Biochemist: This site mixes greasy side chains with lysines, an arginine and exposed backbone, so a binder has to cover nonpolar surface while accommodating charged and polar groups. The target is a ubiquitin-like domain-containing protein from flowering plants (Mesangiospermae), and the binder is a 93-residue helical minibinder.

Target sequence: MATTTTATGSSSSDQTTENASSSLTEEELTLTVKWSGKEYTVRVCGDDSVGELKRRICELTNVLPKRQKLLYPKVGPKLSDESLLLSAIPLKSSLKMTMVG

Starting binder: SSEAEIRAGRDYFRSFLDYVIKKTLERARAAGVSVDVDLLRRERDWSVRLALRALRKYANDDEALRRAVLGIADNFINFADRQLSDAIRAALN

Predicted complex (target, then binder):
Amino acid sequence: MATTTTATGSSSSDQTTENASSSLTEEELTLTVKWSGKEYTVRVCGDDSVGELKRRICELTNVLPKRQKLLYPKVGPKLSDESLLLSAIPLKSSLKMTMVG
Amino acid sequence: SSEAEIRAGRDYFRSFLDYVIKKTLERARAAGVSVDVDLLRRERDWSVRLALRALRKYANDDEALRRAVLGIADNFINFADRQLSDAIRAALN
């Protein structure tokens, strides 16, 4: 009975290789960030943190994550918490936000 | 949206514009010029009033809210940029 070498959904600690989240947390989001009169397309997944979002913005803009201030109505304060996962924020793909930094 | 959510949105928007003012003052200092801080704060307060109206008017229309609030922010950013560029130009005379 070799069994279940598929680790998906298994609660055994020995089968952590397929502890990937649901498809929602792996779904790619494409965000648009306006900064200094230009728009940047940033790709993230729901299991990325806000900190990871800011690091990817930094790769495109050279603005350090700690200097980034992001505005997206109704979710802006949550974008200040760099440990928060993007899946916990009601962002929609292709939505626009404004950055100062 | 509750009144608490609307006030939180207004307060966050104000803090966003305060950060724009902070960056503008940093750039003015780096350029060796001064900008009128009271003018920036008055325009900020006007912009916050406009954002509050949008938060109430479009409480149930996220796309209209986004367009209005981001437009108000963009206008303030452009206003601050003009104050800085005018100060730099004046200092060259």

How do they meet?

Structural biologist: All structures and changes in binding here are computed predictions, unconfirmed by measurement. On binder helix 1, Y12 hydrogen-bonds to the backbone of target L70 and G76, while F16 lies across target K69, L70, L71, T98 and V100. Binder helix 3 covers the loop around target P73, and its D74 forms a salt bridge with target K34. Each variant is compared with the template, meaning the best design so far.

Biochemist: What do F16L and V20A do to the starting binder?

Structural biologist: Predicted affinity falls sharply. In the template, binder F16 spans the target's strands and V20 rests against target V100. Both replacements are smaller and probably cover less nonpolar surface, but the variant cannot be placed reliably on the target, so its contacts are unknown.

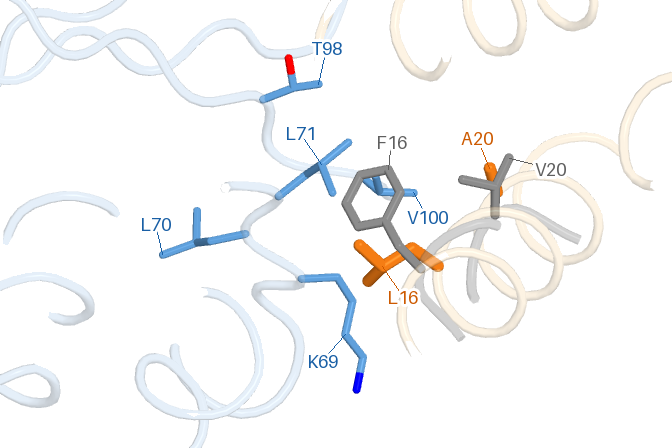
Mutations F16L and V20A, with old side chains gray, new ones orange, and target K69, L70, L71, T98 and V100 blue. These views use one predicted model apiece and draw its polar contacts as dashes; the text counts only contacts that most of the models share.

Biochemist: What about Y19D, R66H and F76Y?

Structural biologist: Predicted affinity rises greatly, and this becomes the template. Binder Y19 hydrogen-bonds to the backbone of target R67; D19 trades that for a salt bridge with target K69. Binder R66 touches target Y72, whereas the compact H66 ring also meets P73 and L95 and hydrogen-bonds to the K96 backbone. Binder position 76 makes no lasting contact either way. The charge pair and the closer fit to the loop are both plausible contributors, though their shares cannot be separated.

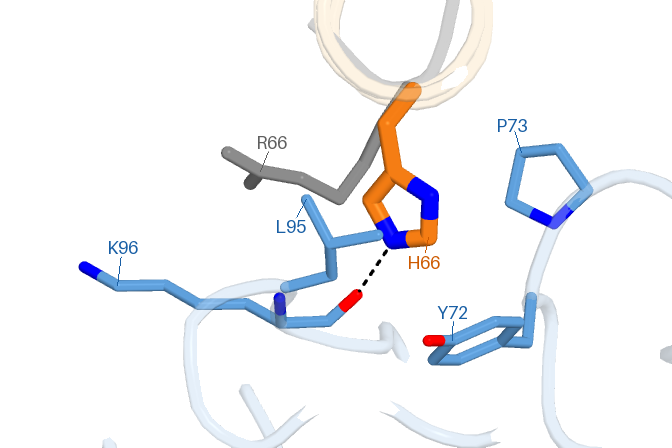
Mutation R66H beside target Y72, P73, L95 and K96.

Biochemist: How does A90E fare?

Structural biologist: Predicted affinity is essentially unchanged, so the template stays. Neither alanine nor glutamate at this helix 3 position engages the target, leaving the added charge without a partner there.

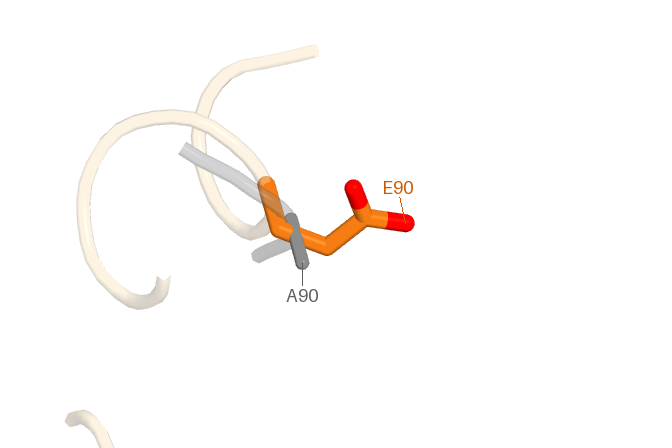
Mutation A90E, with no target residue near enough to draw.

Biochemist: And K23I with D74L?

Structural biologist: There is a large fall in predicted affinity. On helix 1, I23 keeps the contact with target G101 and removes a positive charge near target R67, which looks harmless. Binder L74, however, gives up the salt bridge and only grazes target K34 and T98. I suspect that lost charge pair, although neither mutation appears alone.

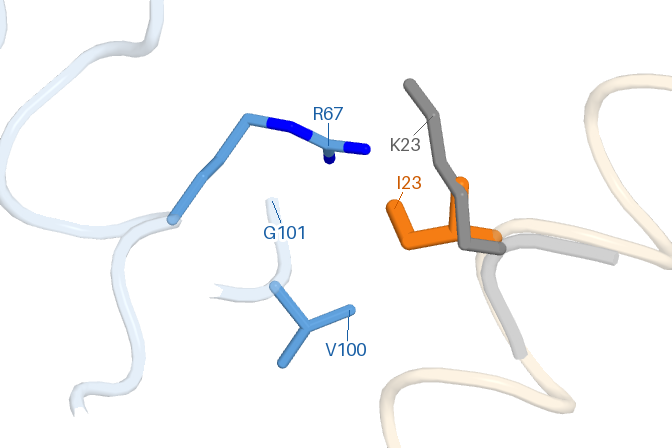
Mutation K23I near target R67, V100 and G101.

Biochemist: What happens with Y58W?

Structural biologist: Predicted affinity holds level, and the mutation is not kept. This helix 2 position has no persistent contact with the target, and the larger ring creates none.

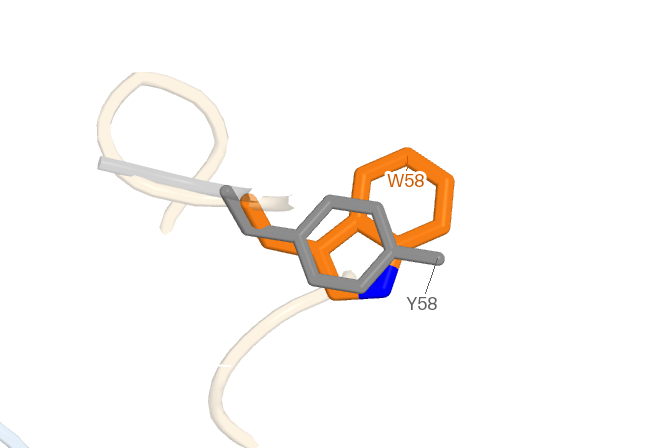
Mutation Y58W, with no target residue within drawing range.

Biochemist: Take A8G, V20A and D74N together.

Structural biologist: Predicted affinity falls steeply. Neutral N74 hydrogen-bonds to target T98 in place of the salt bridge to K34, probably a poor exchange. Binder A20 still touches target V100, while position 8 stays out of contact, though glycine could loosen helix 1. Elsewhere, binder Y12, D19 and V69 lose packing against target L70, V100 and L71, respectively. Any of the mutations could contribute.

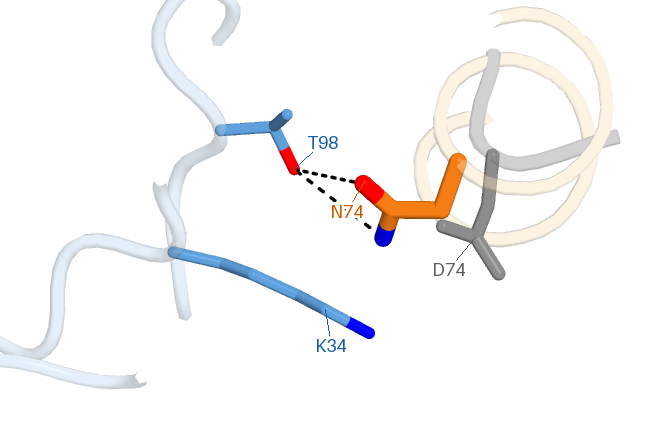
Mutation D74N with target K34 and T98.

Biochemist: What does F16A do by itself?

Structural biologist: It brings a large fall in predicted affinity. The template's phenylalanine reaches target K69, L70, L71, T98, M99 and V100, but alanine retains only K69 and L71. Neighbouring binder residues F13, D19 and K23 also lose contacts. The ring apparently both covers this patch and helps seat helix 1.

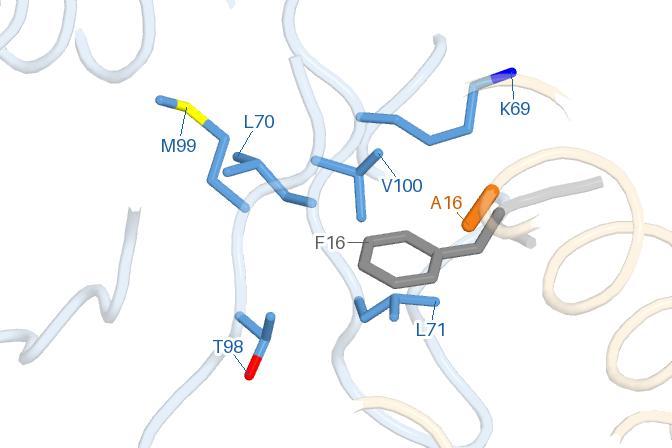
Mutation F16A against target K69, L70, L71, T98, M99 and V100.

Biochemist: How about V20R and L70R in the binder?

Structural biologist: Predicted affinity falls a long way. In the template, binder V20 touches target V100, and binder L70 sits among target L71, P73, K96 and M97. No dependable bound arrangement emerges for the variant. My inference is that long, charged arginines suit these largely nonpolar contacts poorly, especially on a surface already rich in lysine.

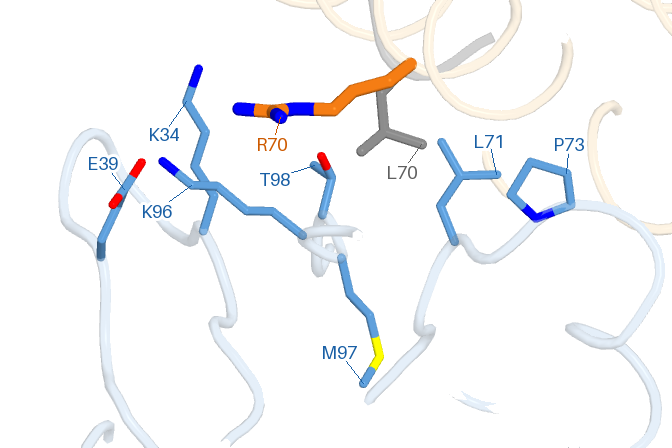
Binder mutation L70R among target K34, E39, L71, P73, K96, M97 and T98.

Biochemist: And F16I?

Structural biologist: Predicted affinity falls sharply. Like alanine, isoleucine keeps target K69 and L71 but misses L70 and the stretch from T98 to V100. Binder Y12 also loses some packing, and binder S15 loses its hydrogen bond to target K69. Being hydrophobic seems insufficient, since a short, branched side chain lacks the reach of a flat ring.

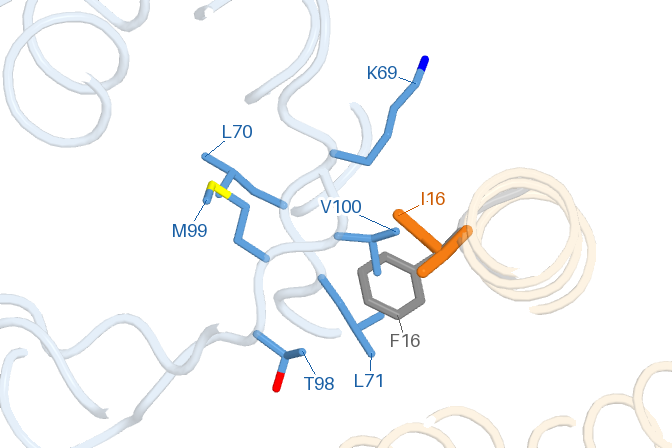
Mutation F16I facing target K69, L70, L71, T98, M99 and V100.

Biochemist: What comes of Y12F, V69I and I77V?

Structural biologist: Predicted affinity falls. Binder F12 keeps the ring's packing but, lacking the hydroxyl, loses the hydrogen bonds to the backbone of target L70 and G76. On helix 3, I69 touches target L71 and P73 just as valine does, and V77 loses a marginal contact with target T98. The missing hydroxyl is the likeliest cause, though it is not isolated.

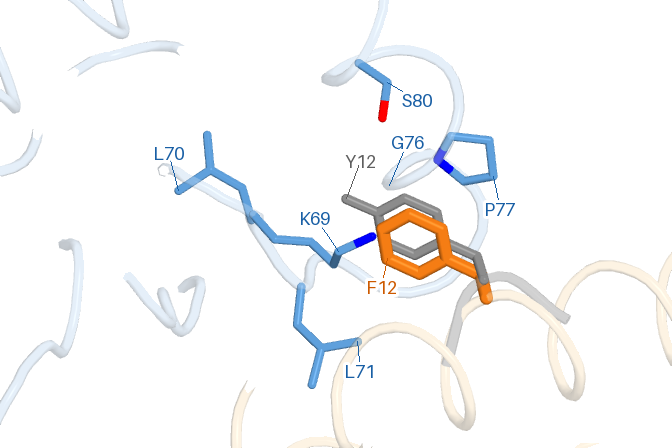
Mutation Y12F beside target K69, L70, L71, G76, P77 and S80.

Biochemist: What about F13L with Y58F?

Structural biologist: Predicted affinity stays about the same, and the template stands. Leucine preserves binder F13's contact with target L71, suggesting that a ring is dispensable there, and position 58 remains out of contact. Some interactions disappear without evident cost, including the hydrogen bond from binder A59's backbone to target K74.

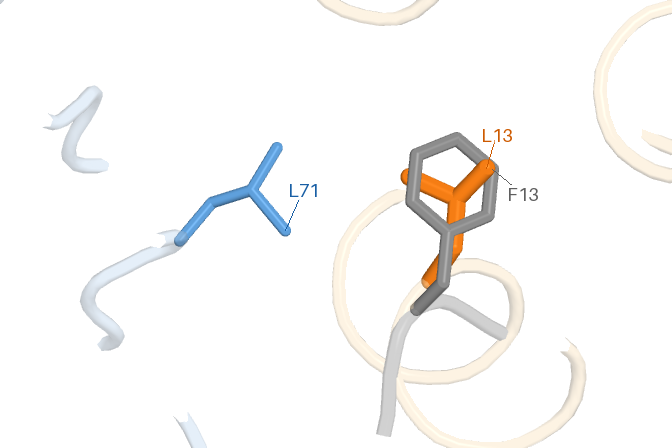
Mutation F13L next to target L71.

Biochemist: How does Y12H compare?

Structural biologist: There is no clear change in predicted affinity, so tyrosine stays. Histidine still lies against target L71, G76 and P77, and it hydrogen-bonds to the backbone of target Y72 instead of L70 and G76. Other contacts come and go, with binder E63 gaining a hydrogen bond to target S94. A different ring that can still bond to backbone may be an adequate substitute.

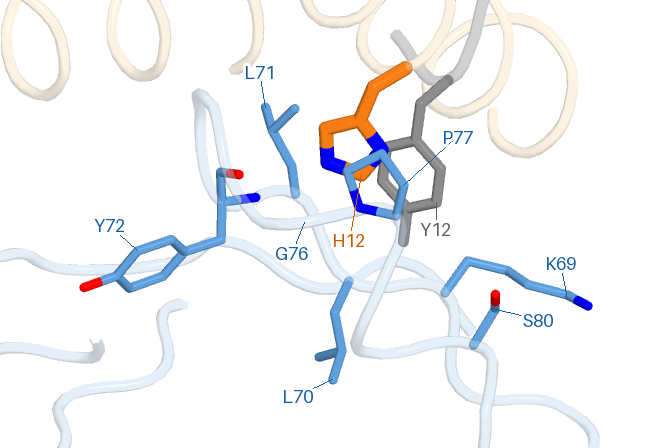
Mutation Y12H with target residues including L70, L71, Y72, G76 and P77.

Biochemist: And F16L paired with I77M?

Structural biologist: Predicted affinity falls heavily. The template has broad contact through binder F16 and only a glancing one between I77 and target T98. The variant's complex is too uncertain to describe, but the other replacements of F16 make the leucine my main suspect.

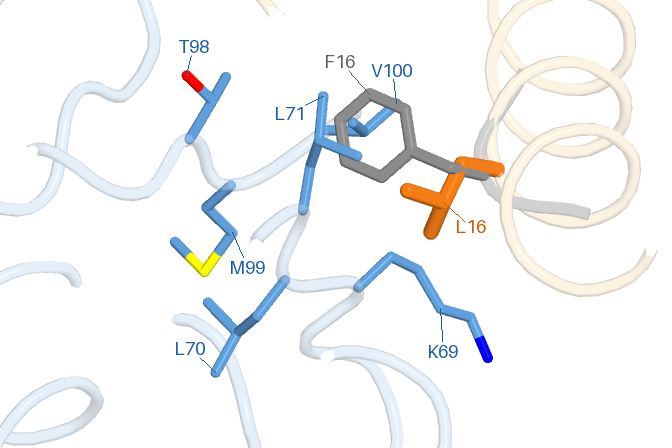
Mutation F16L near target K69, L70, L71, T98, M99 and V100.

Biochemist: What do F13L and F16M give?

Structural biologist: A large fall in predicted affinity. Binder L13 still meets target L71. Binder M16 keeps target K69, L70, L71 and V100 but loses T98 and M99, and the salt bridge from binder E26 to target R67 disappears. Since F13L is tolerated alongside Y58F, the likelier trouble is that flexible methionine cannot reproduce the ring's broad face.

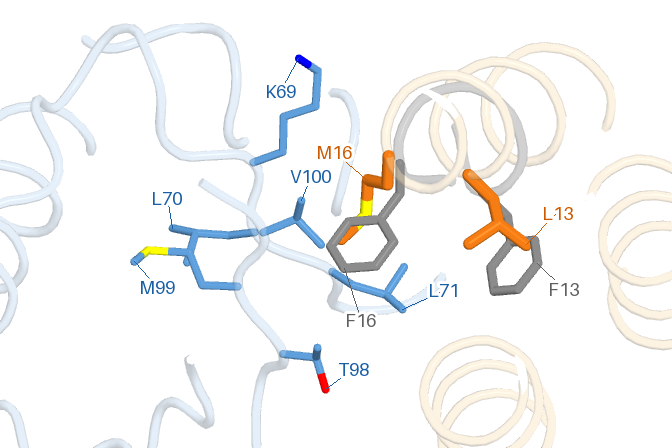
Mutations F16M and F13L against target K69, L70, L71, T98, M99 and V100.

Biochemist: Consider D62E, H66Y and D74E.

Structural biologist: Predicted affinity falls greatly. On helix 3, E62 turns a faint contact with target K92 into a salt bridge, and E74 retains the bridge to target K34. Binder Y66, though, loses histidine's contact with target Y72 and its bond to the K96 backbone, while binder L70 loses target K96 and M97. The bulkier ring may disturb the fit along this loop, although the longer acids could carry costs too.

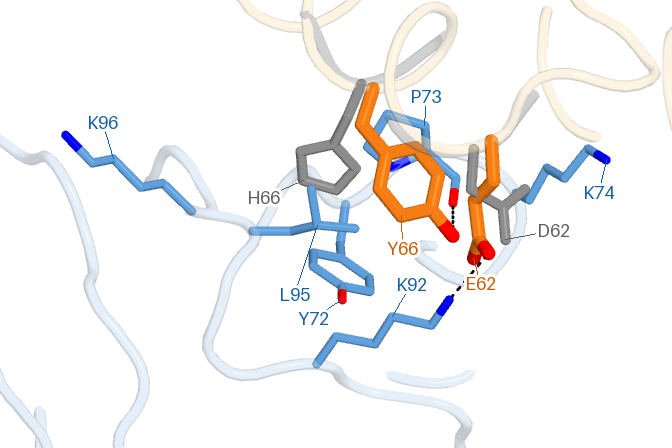
Mutations H66Y and D62E beside target Y72, P73, K74, K92, L95 and K96.

Biochemist: What happens with L52R and K57R?

Structural biologist: Predicted affinity rises, and both mutations enter the template. These helix 2 positions make no sustained contact with the target before or after, so the contacts do not explain the gain.

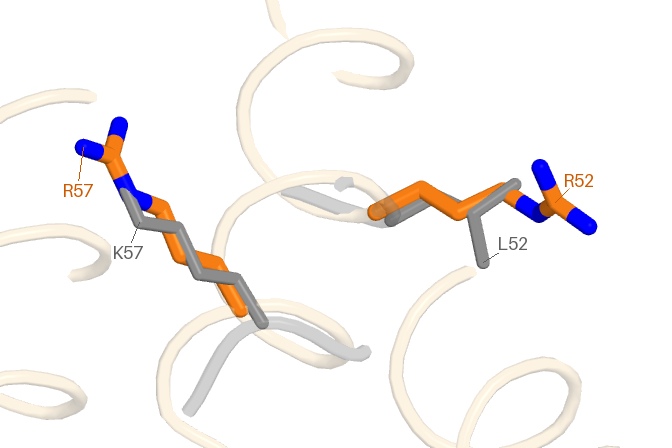
Mutations L52R and K57R, with no target residue close enough to show.

Biochemist: And W46R?

Structural biologist: Predicted affinity rises again, making this the template. Neither side chain at this helix 2 position engages the target. Arginine may suit the binder's own surface better than tryptophan, but that is conjecture.

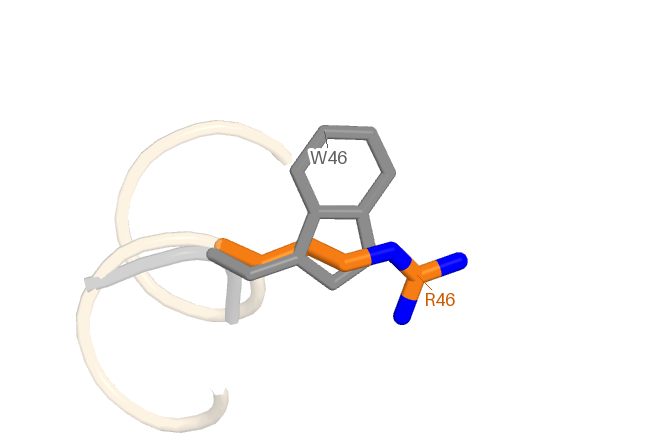
Mutation W46R, with no target residue near enough to appear.

Biochemist: How do F16Y, H66E and D74Y fare?

Structural biologist: Predicted affinity falls steeply. Binder Y16 keeps phenylalanine's contacts and adds a hydrogen bond to target T98. Binder E66 keeps the bond to target K96's backbone but loses Y72, and binder Y74 leans on target K34 and T98 without a salt bridge. Losing that bridge fits earlier falls, but burying a hydroxyl or removing the histidine could also be costly.

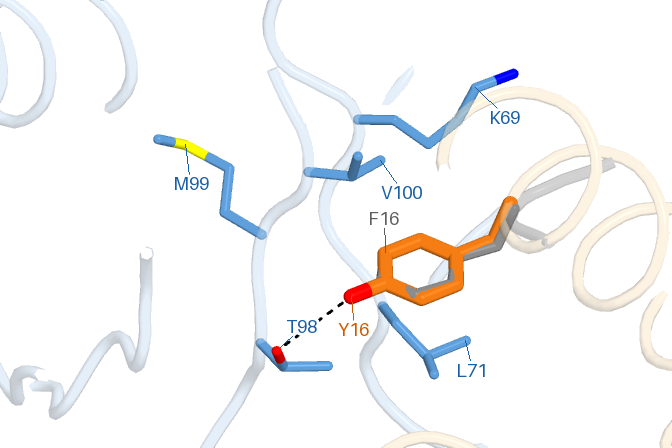
Mutation F16Y facing target K69, L71, T98, M99 and V100.

Biochemist: What does I77M do alone?

Structural biologist: Predicted affinity hardly moves, and isoleucine stays. Where binder I77 only brushes target T98, methionine settles against T98 and V100, while binder D19 loses contact with that valine. The added packing brings no evident benefit, and its harmlessness supports blaming F16L in the earlier pairing.

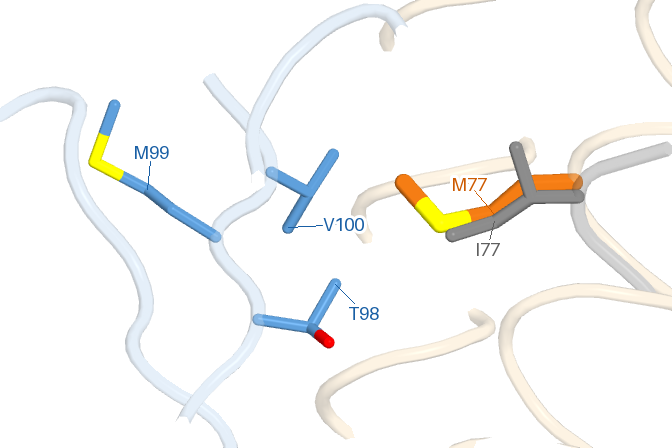
Mutation I77M beside target T98, M99 and V100.

Biochemist: Which design comes out best overall?

Structural biologist: The one carrying Y19D, W46R, L52R, K57R, R66H and F76Y. Its predicted affinity is far above the starting binder's, and its interface is modelled with confidence.

Final binder: SSEAEIRAGRDYFRSFLDDVIKKTLERARAAGVSVDVDLLRRERDRSVRLARRALRRYANDDEALHRAVLGIADNYINFADRQLSDAIRAALN

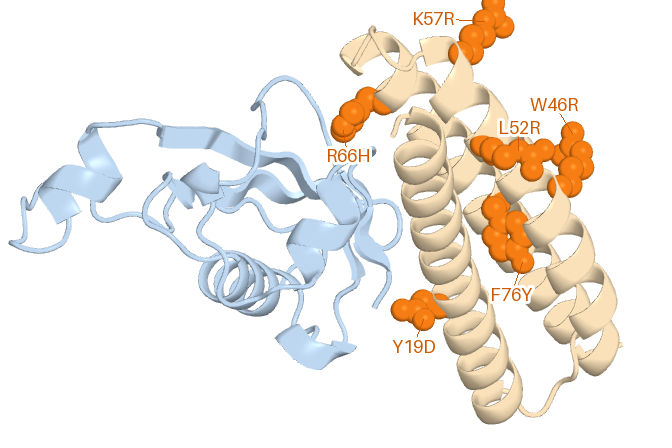
The whole final complex, with the target pale blue, the binder pale orange and side chains that differ from the start as orange spheres.

Biochemist: So what does this target want from a binder?

Structural biologist: On helix 1, the predictions favor phenylalanine at position 16, spanning the target's strands from L71 to V100, and a ring at 12 that can hydrogen-bond to backbone, either tyrosine or histidine. Nonpolar side chains at binder positions 13, 20 and 70 surround these, with leucine apparently acceptable at 13. Around that core, the favored design pairs binder D19 with target K69 and binder D74 with target K34, and sets binder H66 against the backbone of target K96, though the evidence for these comes from combined mutations. Arginines on helix 2 are also favored, for reasons the contacts leave open.

The predictions argue most directly against replacing binder F16 with a nonaromatic side chain. They also disfavor combinations that remove the charge at 74, strip the hydrogen-bonding group from 12, swap H66 for tyrosine or glutamate, or put arginines at 20 and 70. An extra hydrogen bond or salt bridge does not ensure higher predicted affinity when the existing fit is disturbed.